# Fitting a nanobody to a histidine kinase domain

The starting design is a 119-residue nanobody that lays its three CDR loops and part of its framework against a largely helical surface. Its target is a signal transduction histidine kinase dimerisation/phosphoacceptor domain-containing protein from Acetobacteraceae.

Target: MTPPPPPAASGTPTGQNPDAERRLSALRHDLRNDLATALLAADLLSNDPDERVKRHAATIIAALEKATDRLRQSRSRS

Starting binder: EVQLVESGGGLVQAGGSLRLSCAASGFTFSENHMGWYRQAPGKQRVVVASITSGGLELYANSVKGRFTISRDNAKNTVYLQMNSLKPEDTAVYYCARFGITEDGNEISWGQGTQVTVSS

Modelled complex:
Amino acid sequence: MTPPPPPAASGTPTGQNPDAERRLSALRHDLRNDLATALLAADLLSNDPDERVKRHAATIIAALEKATDRLRQSRSRS
Amino acid sequence: EVQLVESGGGLVQAGGSLRLSCAASGFTFSENHMGWYRQAPGKQRVVVASITSGGLELYANSVKGRFTISRDNAKNTVYLQMNSLKPEDTAVYYCARFGITEDGNEISWGQGTQVTVSS
Repeated sequence: MTPPPPPAASGTPTGQNPDAERRLSALRHDLRNDLATALLAADLLSNDPDERVKRHAATIIAALEKATDRLRQSRSRS
Repeated sequence: EVQLVESGGGLVQAGGSLRLSCAASGFTFSENHMGWYRQAPGKQRVVVASITSGGLELYANSVKGRFTISRDNAKNTVYLQMNSLKPEDTAVYYCARFGITEDGNEISWGQGTQVTVSS
């Protein structure tokens, strides 16, 4: 037995879908927080004396920045 | 306007302790990640410790076990307790605020406080 459908049952028609918009906004905020946390950790690795660790850190930072850009672009498309 | 004001720096002998404070204003402190960076003469500014809005603490390997970052959201203040200080810890220490916006991340800096560790 499913509980009353949450926001999905409020429908897909154009117009107001505030529950879906609220959930997407909250998700984007949470993802930005997660990505920012990961970037802080990767920044610490960039100062490691081991060149292999620095190289991995650079790869991680590039991937995180790309994810951040995609998140920004997803908002622009909506 | 974002303002970050560091205090607590000074001259200390190796093995000693200092506690830095950073008073913050102009943003919702509890929703922001904060950090401490340092810059020695002629070198790059590098991260020392960070603390997320949720309280997760991150440390550079060179200070792990000796330095402790903390925050007090009621006072809009972030701290850095520095124990077992070494001459290589000598630097200007900067408080940093990491703003998370829809346009990306941004960093705001304080003016810095000098820490000098003599042998």

All structures and outcomes here are model predictions, and none comes from an experiment. Residues are numbered sequentially along each chain, without an antibody numbering scheme.

The binder's His33, Ser50, Leu58 and Phe98 gather around target Leu40, while its His33 and Thr52 meet target Thr37. In the framework, Tyr37 hydrogen-bonds to target Asp43, and Val46 and Val47 cover target Asp43, Leu44 and Asn47. In CDR3, Ile100 rests on target Arg32 and Ala36, and Glu102 forms a salt bridge with target Arg75. Each round changes the best design so far, and only improvements carry forward.

## CDR2 and CDR3 along the helix

Round 1 makes S53N, and the mutant looks like an improvement in predicted binding. Binder Ser53 only grazes target Asn33, whereas asparagine hydrogen-bonds to it, probably because the amide reaches farther. Binder Glu102 also gains contact with target Arg32, and binder Asp103 adds a salt bridge to target Arg75. S53N is kept.

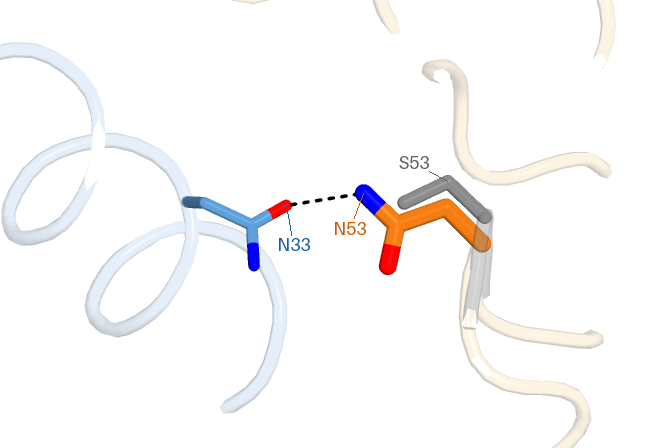
S53N beside target Asn33, with the old side chain gray, the new one orange and target residues blue. Dashes in these pictures mark polar contacts in a single prediction; some don't hold up in repeat predictions, and the text doesn't count them.

In round 2, it would seem that Y59F/T101V leaves predicted affinity lower. Binder position 59 still brushes target Leu44, and position 101 keeps its backbone hydrogen bond to target Arg32. However, binder Ile100 and Glu102 lose their packing against target Ala36 and Arg32, respectively. Both changes remove a hydroxyl, and either might disturb how the loops sit.

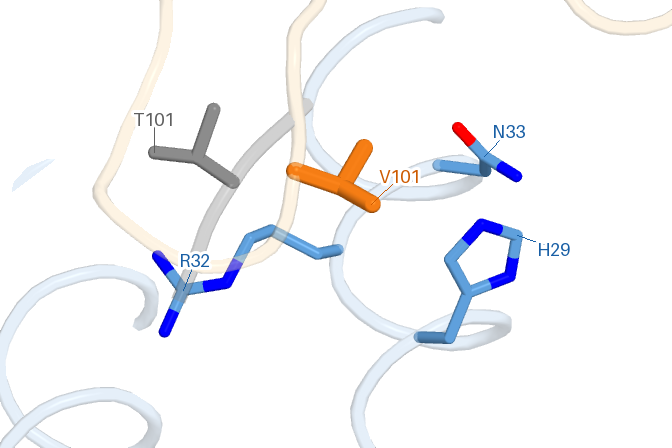
T101V with target His29, Arg32 and Asn33.

With F98Y/G104P included, the round 3 binder is expected to fall far short of the best design so far. Beforehand, binder Phe98 lies on target Leu40 and binder Gly104 skims target Arg72; afterward, the binder cannot be placed reliably. A hydroxyl in a nonpolar patch or a proline restricting the loop could be responsible.

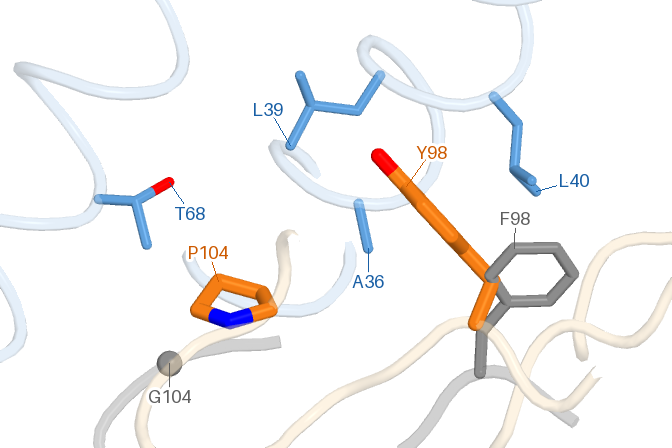
F98Y/G104P with target Ala36, Leu39, Leu40 and Thr68.

Due to N53L/L58V in round 4, the modelled interaction is severely undermined. No dependable pose emerges. Leucine cannot replace the side-chain hydrogen bond to target Asn33, and valine may be too short to cover target Leu40, Ala41 and Leu44 as binder Leu58 does.

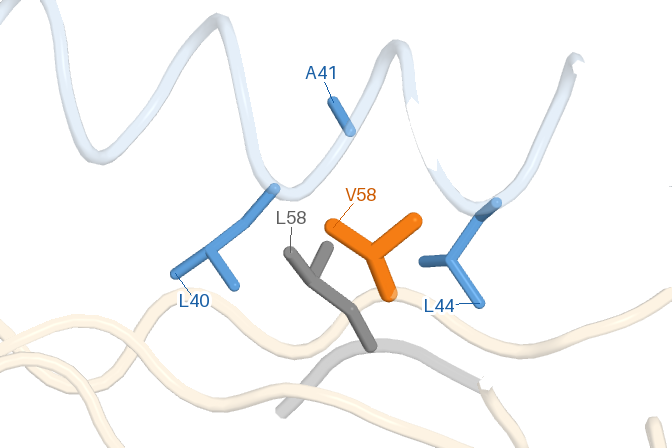
L58V with target Leu40, Ala41 and Leu44.

## Around target Asn33 and Leu40

For the binder in complex with the target, round 5's H33F/D103Y is predicted to be roughly affinity-neutral. Binder Phe33 spreads over target Asn33, Ala36, Thr37 and Leu40, giving up histidine's hydrogen bond to that threonine. Binder Asn53 loses its hydrogen bond too, and position 103 trades its salt bridge for a glancing contact with target Arg72. Broader packing may offset the polar losses.

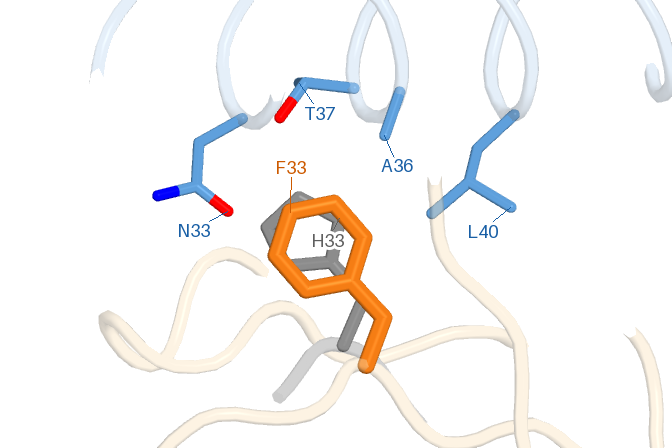
H33F with target Asn33, Ala36, Thr37 and Leu40.

Round 6's L58W/F98V mutant looks like a large step backward in predicted binding. Binder Trp58 keeps target Leu44 but leaves Leu40 and Ala41, while binder Val98 still reaches target Leu40. Binder Asn53 loses its hydrogen bond, although Tyr37 and Ile100 gain packing. Enlarging one central side chain while shrinking another may reseat the whole binder.

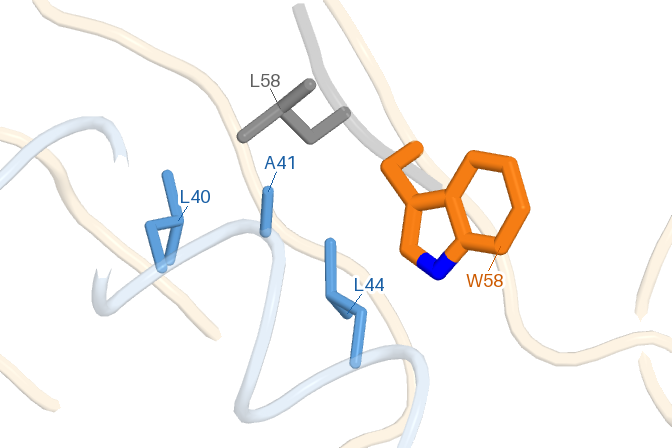
L58W with target Leu40, Ala41 and Leu44.

In round 7, N53H/N105Y appears to leave computed affinity lower. Binder His53 touches target Asn33 without a hydrogen bond, and binder Tyr105 settles onto target Leu39, which asparagine only brushed. The CDR3 contacts gained in round 1 also disappear, so the new packing seems a poor exchange.

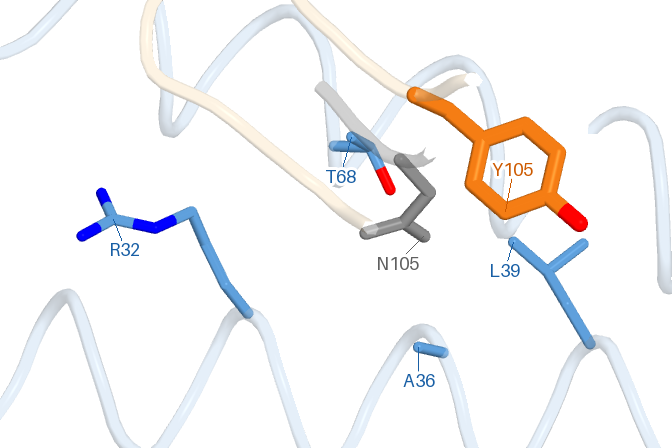
N105Y with target Arg32, Ala36, Leu39 and Thr68.

As long as it carries S50I, the round 8 binder is expected to underperform the best design so far. Isoleucine contacts target Leu40 as serine does, but binder Leu58 loses its hold there. The binder also loses Asn53's hydrogen bond and Glu102's contact with target Arg32. The branched side chain probably crowds a patch that is already filled.

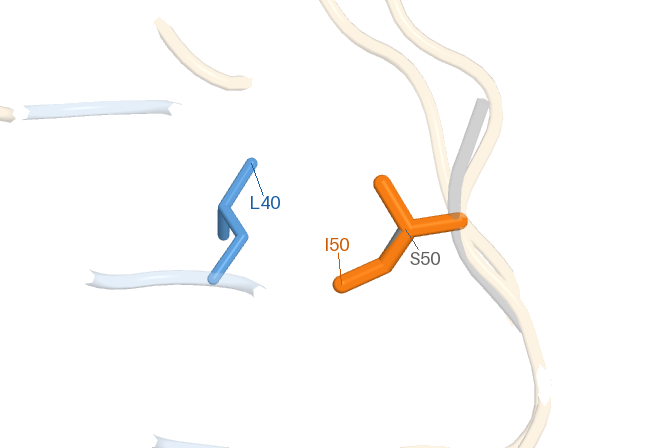
S50I with target Leu40.

## The CDR3 loop

With E102Y in round 9, the predicted interaction is undermined. Binder Tyr102 still lies against target Arg75, but the salt bridge and the packing on target Arg32 are gone. A neutral ring is likely a poor substitute for a carboxylate among these positive charges.

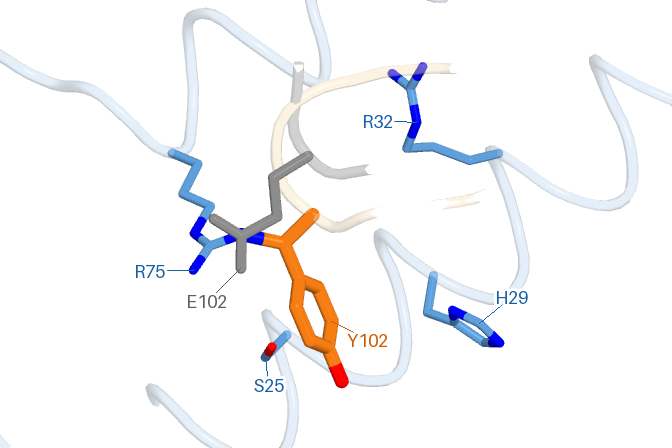
E102Y with target Ser25, His29, Arg32 and Arg75.

In the modelled complex, round 10's G99L/I107L is a strongly affinity-enhancing change. Neither position contacts the target steadily, before or after. Nearby, binder Phe98 extends onto target Ala36 and Leu39, and binder Ile100 onto target Leu35. Binder His33 loses its hydrogen bond to target Thr37, and binder Glu102 its packing on target Arg32.

The leucines may shape CDR3 so that its nonpolar residues fit the helix better, though neither can be credited alone. Both join S53N in the best design so far.

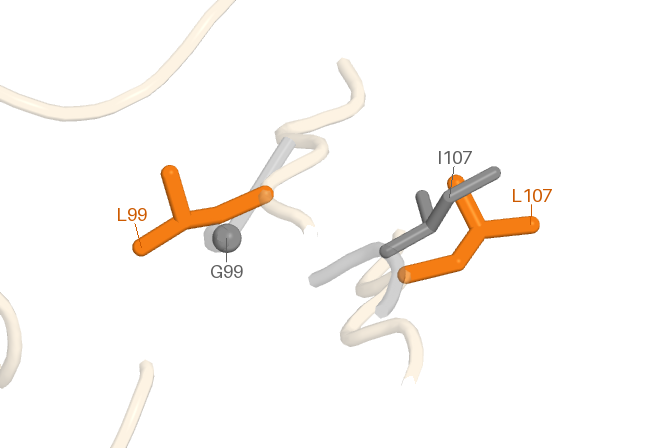
G99L/I107L, with no target residue close enough to draw.

## Facing target Thr37 and Arg75

Round 11's T52F mutant looks like a major setback for predicted binding. Binder Thr52 only lightly touches target Thr37 and Leu40, and with phenylalanine the complex has no trustworthy arrangement. Light contact need not mean spare room, and the ring probably does not fit.

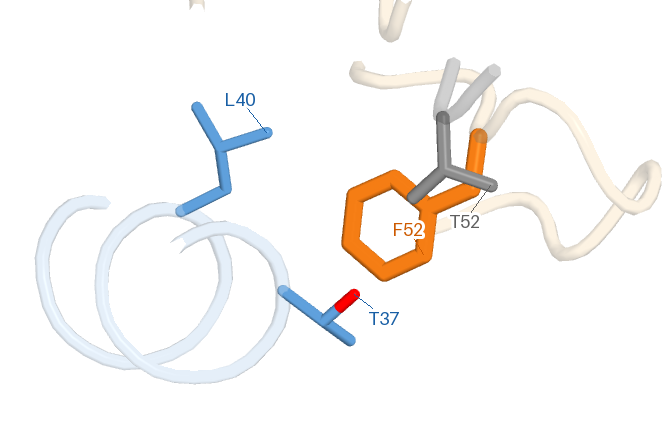
T52F with target Thr37 and Leu40.

Round 12 repeats E102Y, now alongside the new leucines, and it would seem to leave predicted affinity lower again. Tyrosine lies against target Arg28, Arg32, Arg72 and Arg75. Yet binder Glu102's salt bridge and backbone hydrogen bond to target Arg75 vanish, as does binder Asp103's salt bridge. Charge pairing appears to matter more here than wider contact.

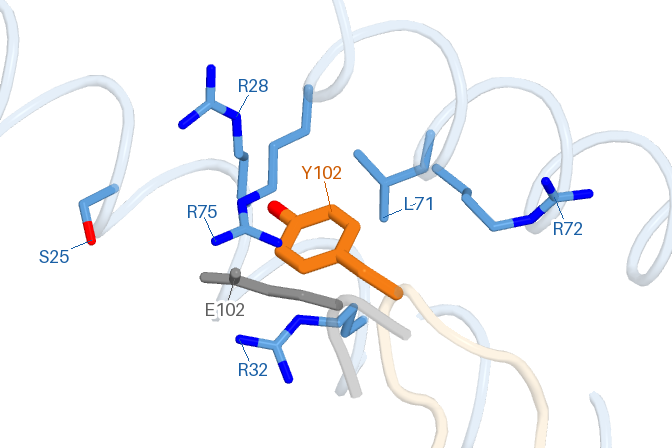
E102Y with target Arg28, Arg32, Arg72 and Arg75.

With T52H included, the round 13 binder is expected to trail the best design so far by a wide margin. Binder His52 packs against target Thr37 and hydrogen-bonds to it, so the contacts alone do not explain the loss. Read with round 11, the result suggests that a ring is hard to accommodate here.

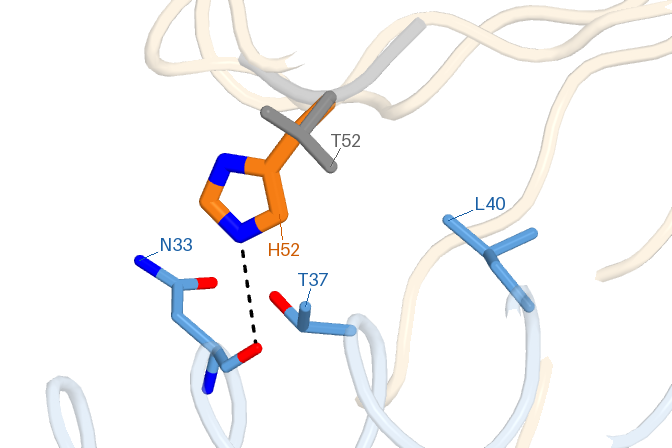
T52H with target Asn33, Thr37 and Leu40.

Due to F98Y/E102D in round 14, the computed interaction is greatly weakened. Binder Tyr98 keeps phenylalanine's partners, and binder Asp102 keeps the salt bridge, though its backbone hydrogen bond moves from target Arg75 to Arg72. Binder His33 regains its bond to target Thr37. Little visible is lost; burying a hydroxyl or shortening the acid may carry a hidden cost.

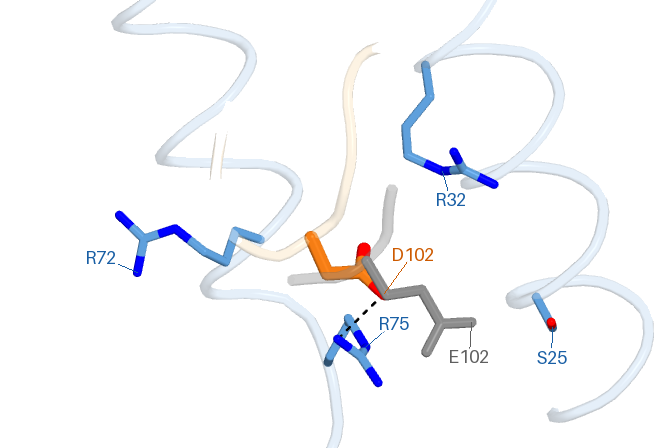
E102D with target Ser25, Arg32, Arg72 and Arg75.

## CDR1 and the middle of CDR3

For the bound nanobody, round 15's E31D/H33F is predicted to reduce affinity. Binder position 31 has no stable contact either way. Binder His33 by now hydrogen-bonds to target Asn33, and although phenylalanine packs more widely, both that bond and the one from binder Asn53 are lost. This may explain the contrast with round 5, but the companion changes differ too.

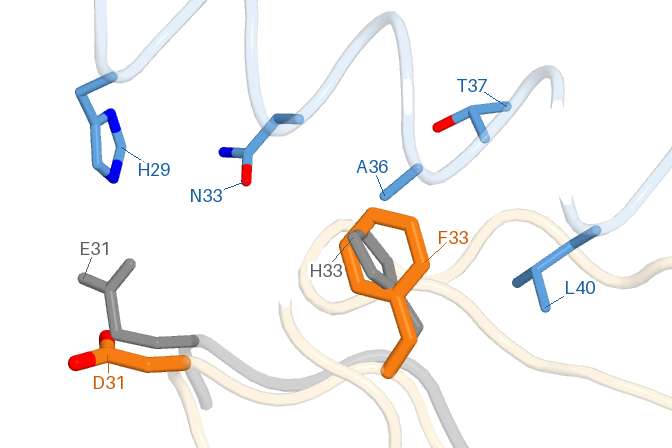
E31D/H33F with target His29, Asn33, Ala36, Thr37 and Leu40.

Round 16's T101Y mutant looks like a long step backward in modelled binding. Like threonine, tyrosine scarcely meets target Arg32. Binder Ile100, however, leaves target Leu35 and Thr68, and binder Glu102 loses its backbone hydrogen bond, while binder His33 regains its bond to target Thr37. The ring probably displaces its neighbours.

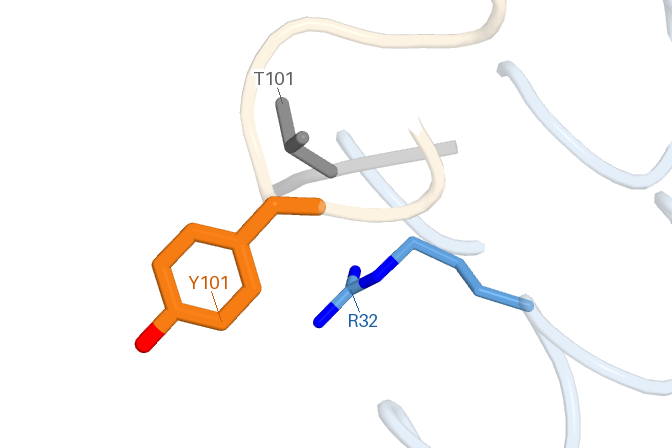
T101Y with target Arg32.

In round 17, F98M/E102V seems to leave predicted affinity far lower. Binder Met98 misses target Leu39, and neither binder Val102 nor Asp103 forms a salt bridge with target Arg75. Binder Ile100 shifts from target Leu35 and Thr68 toward Asn33. Hydrogen bonds gained by binder His33 and Thr101 apparently cannot compensate.

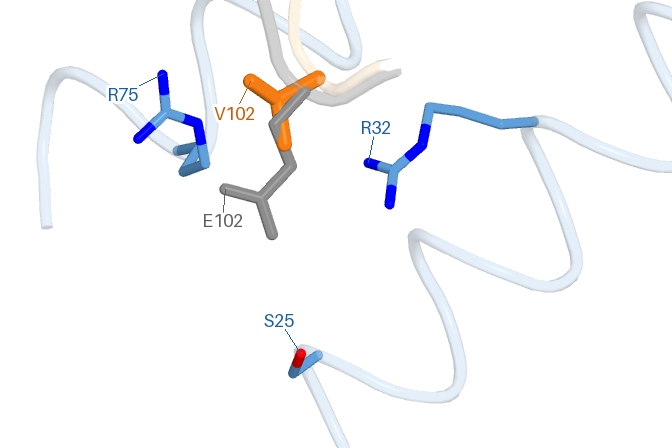
E102V with target Ser25, Arg32 and Arg75.

Carrying N32S, the round 18 binder is expected to track the best design so far closely. Neither asparagine nor serine makes lasting contact with the target, which fits a tolerant position. The change is not kept.

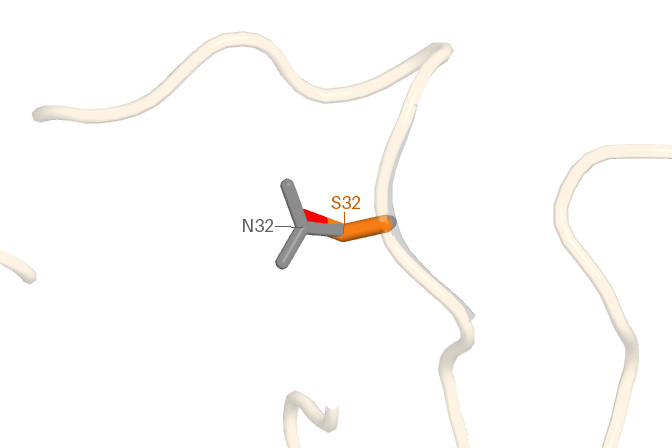
N32S, with no target residue near enough to show.

With H33W/T52L in round 19, the predicted interaction is badly undermined. The binder's placement becomes uncertain, so its new contacts cannot be read. Both changes add bulk near target Leu40, where binder His33 and Thr52 sit, making crowding a plausible cause.

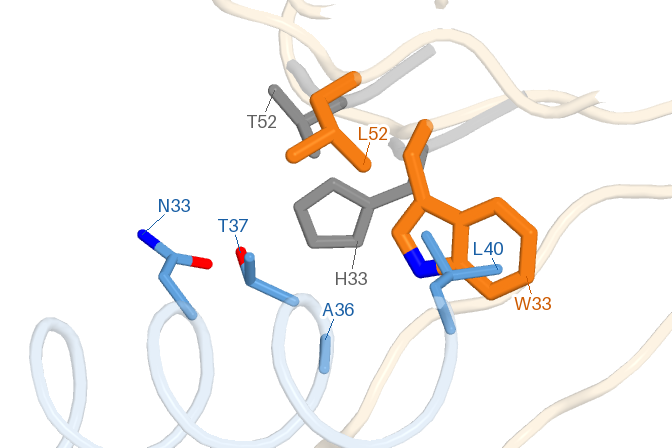
H33W/T52L with target Asn33, Ala36, Thr37 and Leu40.

## The whole interface

The best design overall is S53N/G99L/I107L. It is predicted to bind far better than the start, with moderate confidence in the modelled interface.

Final binder: EVQLVESGGGLVQAGGSLRLSCAASGFTFSENHMGWYRQAPGKQRVVVASITNGGLELYANSVKGRFTISRDNAKNTVYLQMNSLKPEDTAVYYCARFLITEDGNELSWGQGTQVTVSS

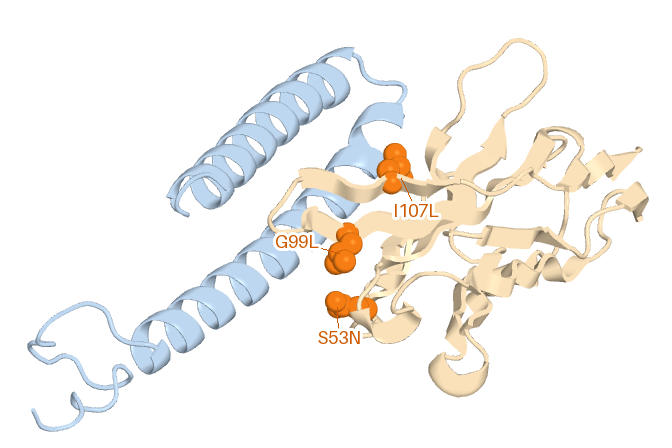
The final complex, with the target pale blue, the binder pale orange and the S53N/G99L/I107L side chains as orange spheres.

The predictions favor a nonpolar centre, with binder Leu58, Phe98 and Ile100 covering the target helix from Leu35 to Leu44. Polar partners surround it: binder His33 and Asn53 hydrogen-bond to target Asn33, and the acidic Glu102 and Asp103 pair with target Arg75. Framework Tyr37, Val46 and Val47, never varied, hold target Asp43, Leu44 and Asn47. Leucines at binder positions 99 and 107 are favored as a pair, apparently as support for CDR3.

The predictions disfavor added bulk at binder positions 50, 52 and 101, and loss of the negative charge at 102. Every replacement of binder Asn53, Leu58 or Phe98 also fares worse, although each comes with a second change. Extra contact alone is a poor guide: this target appears to prefer closely fitted side chains that leave its hydrogen bonds and salt bridges with the binder largely in place.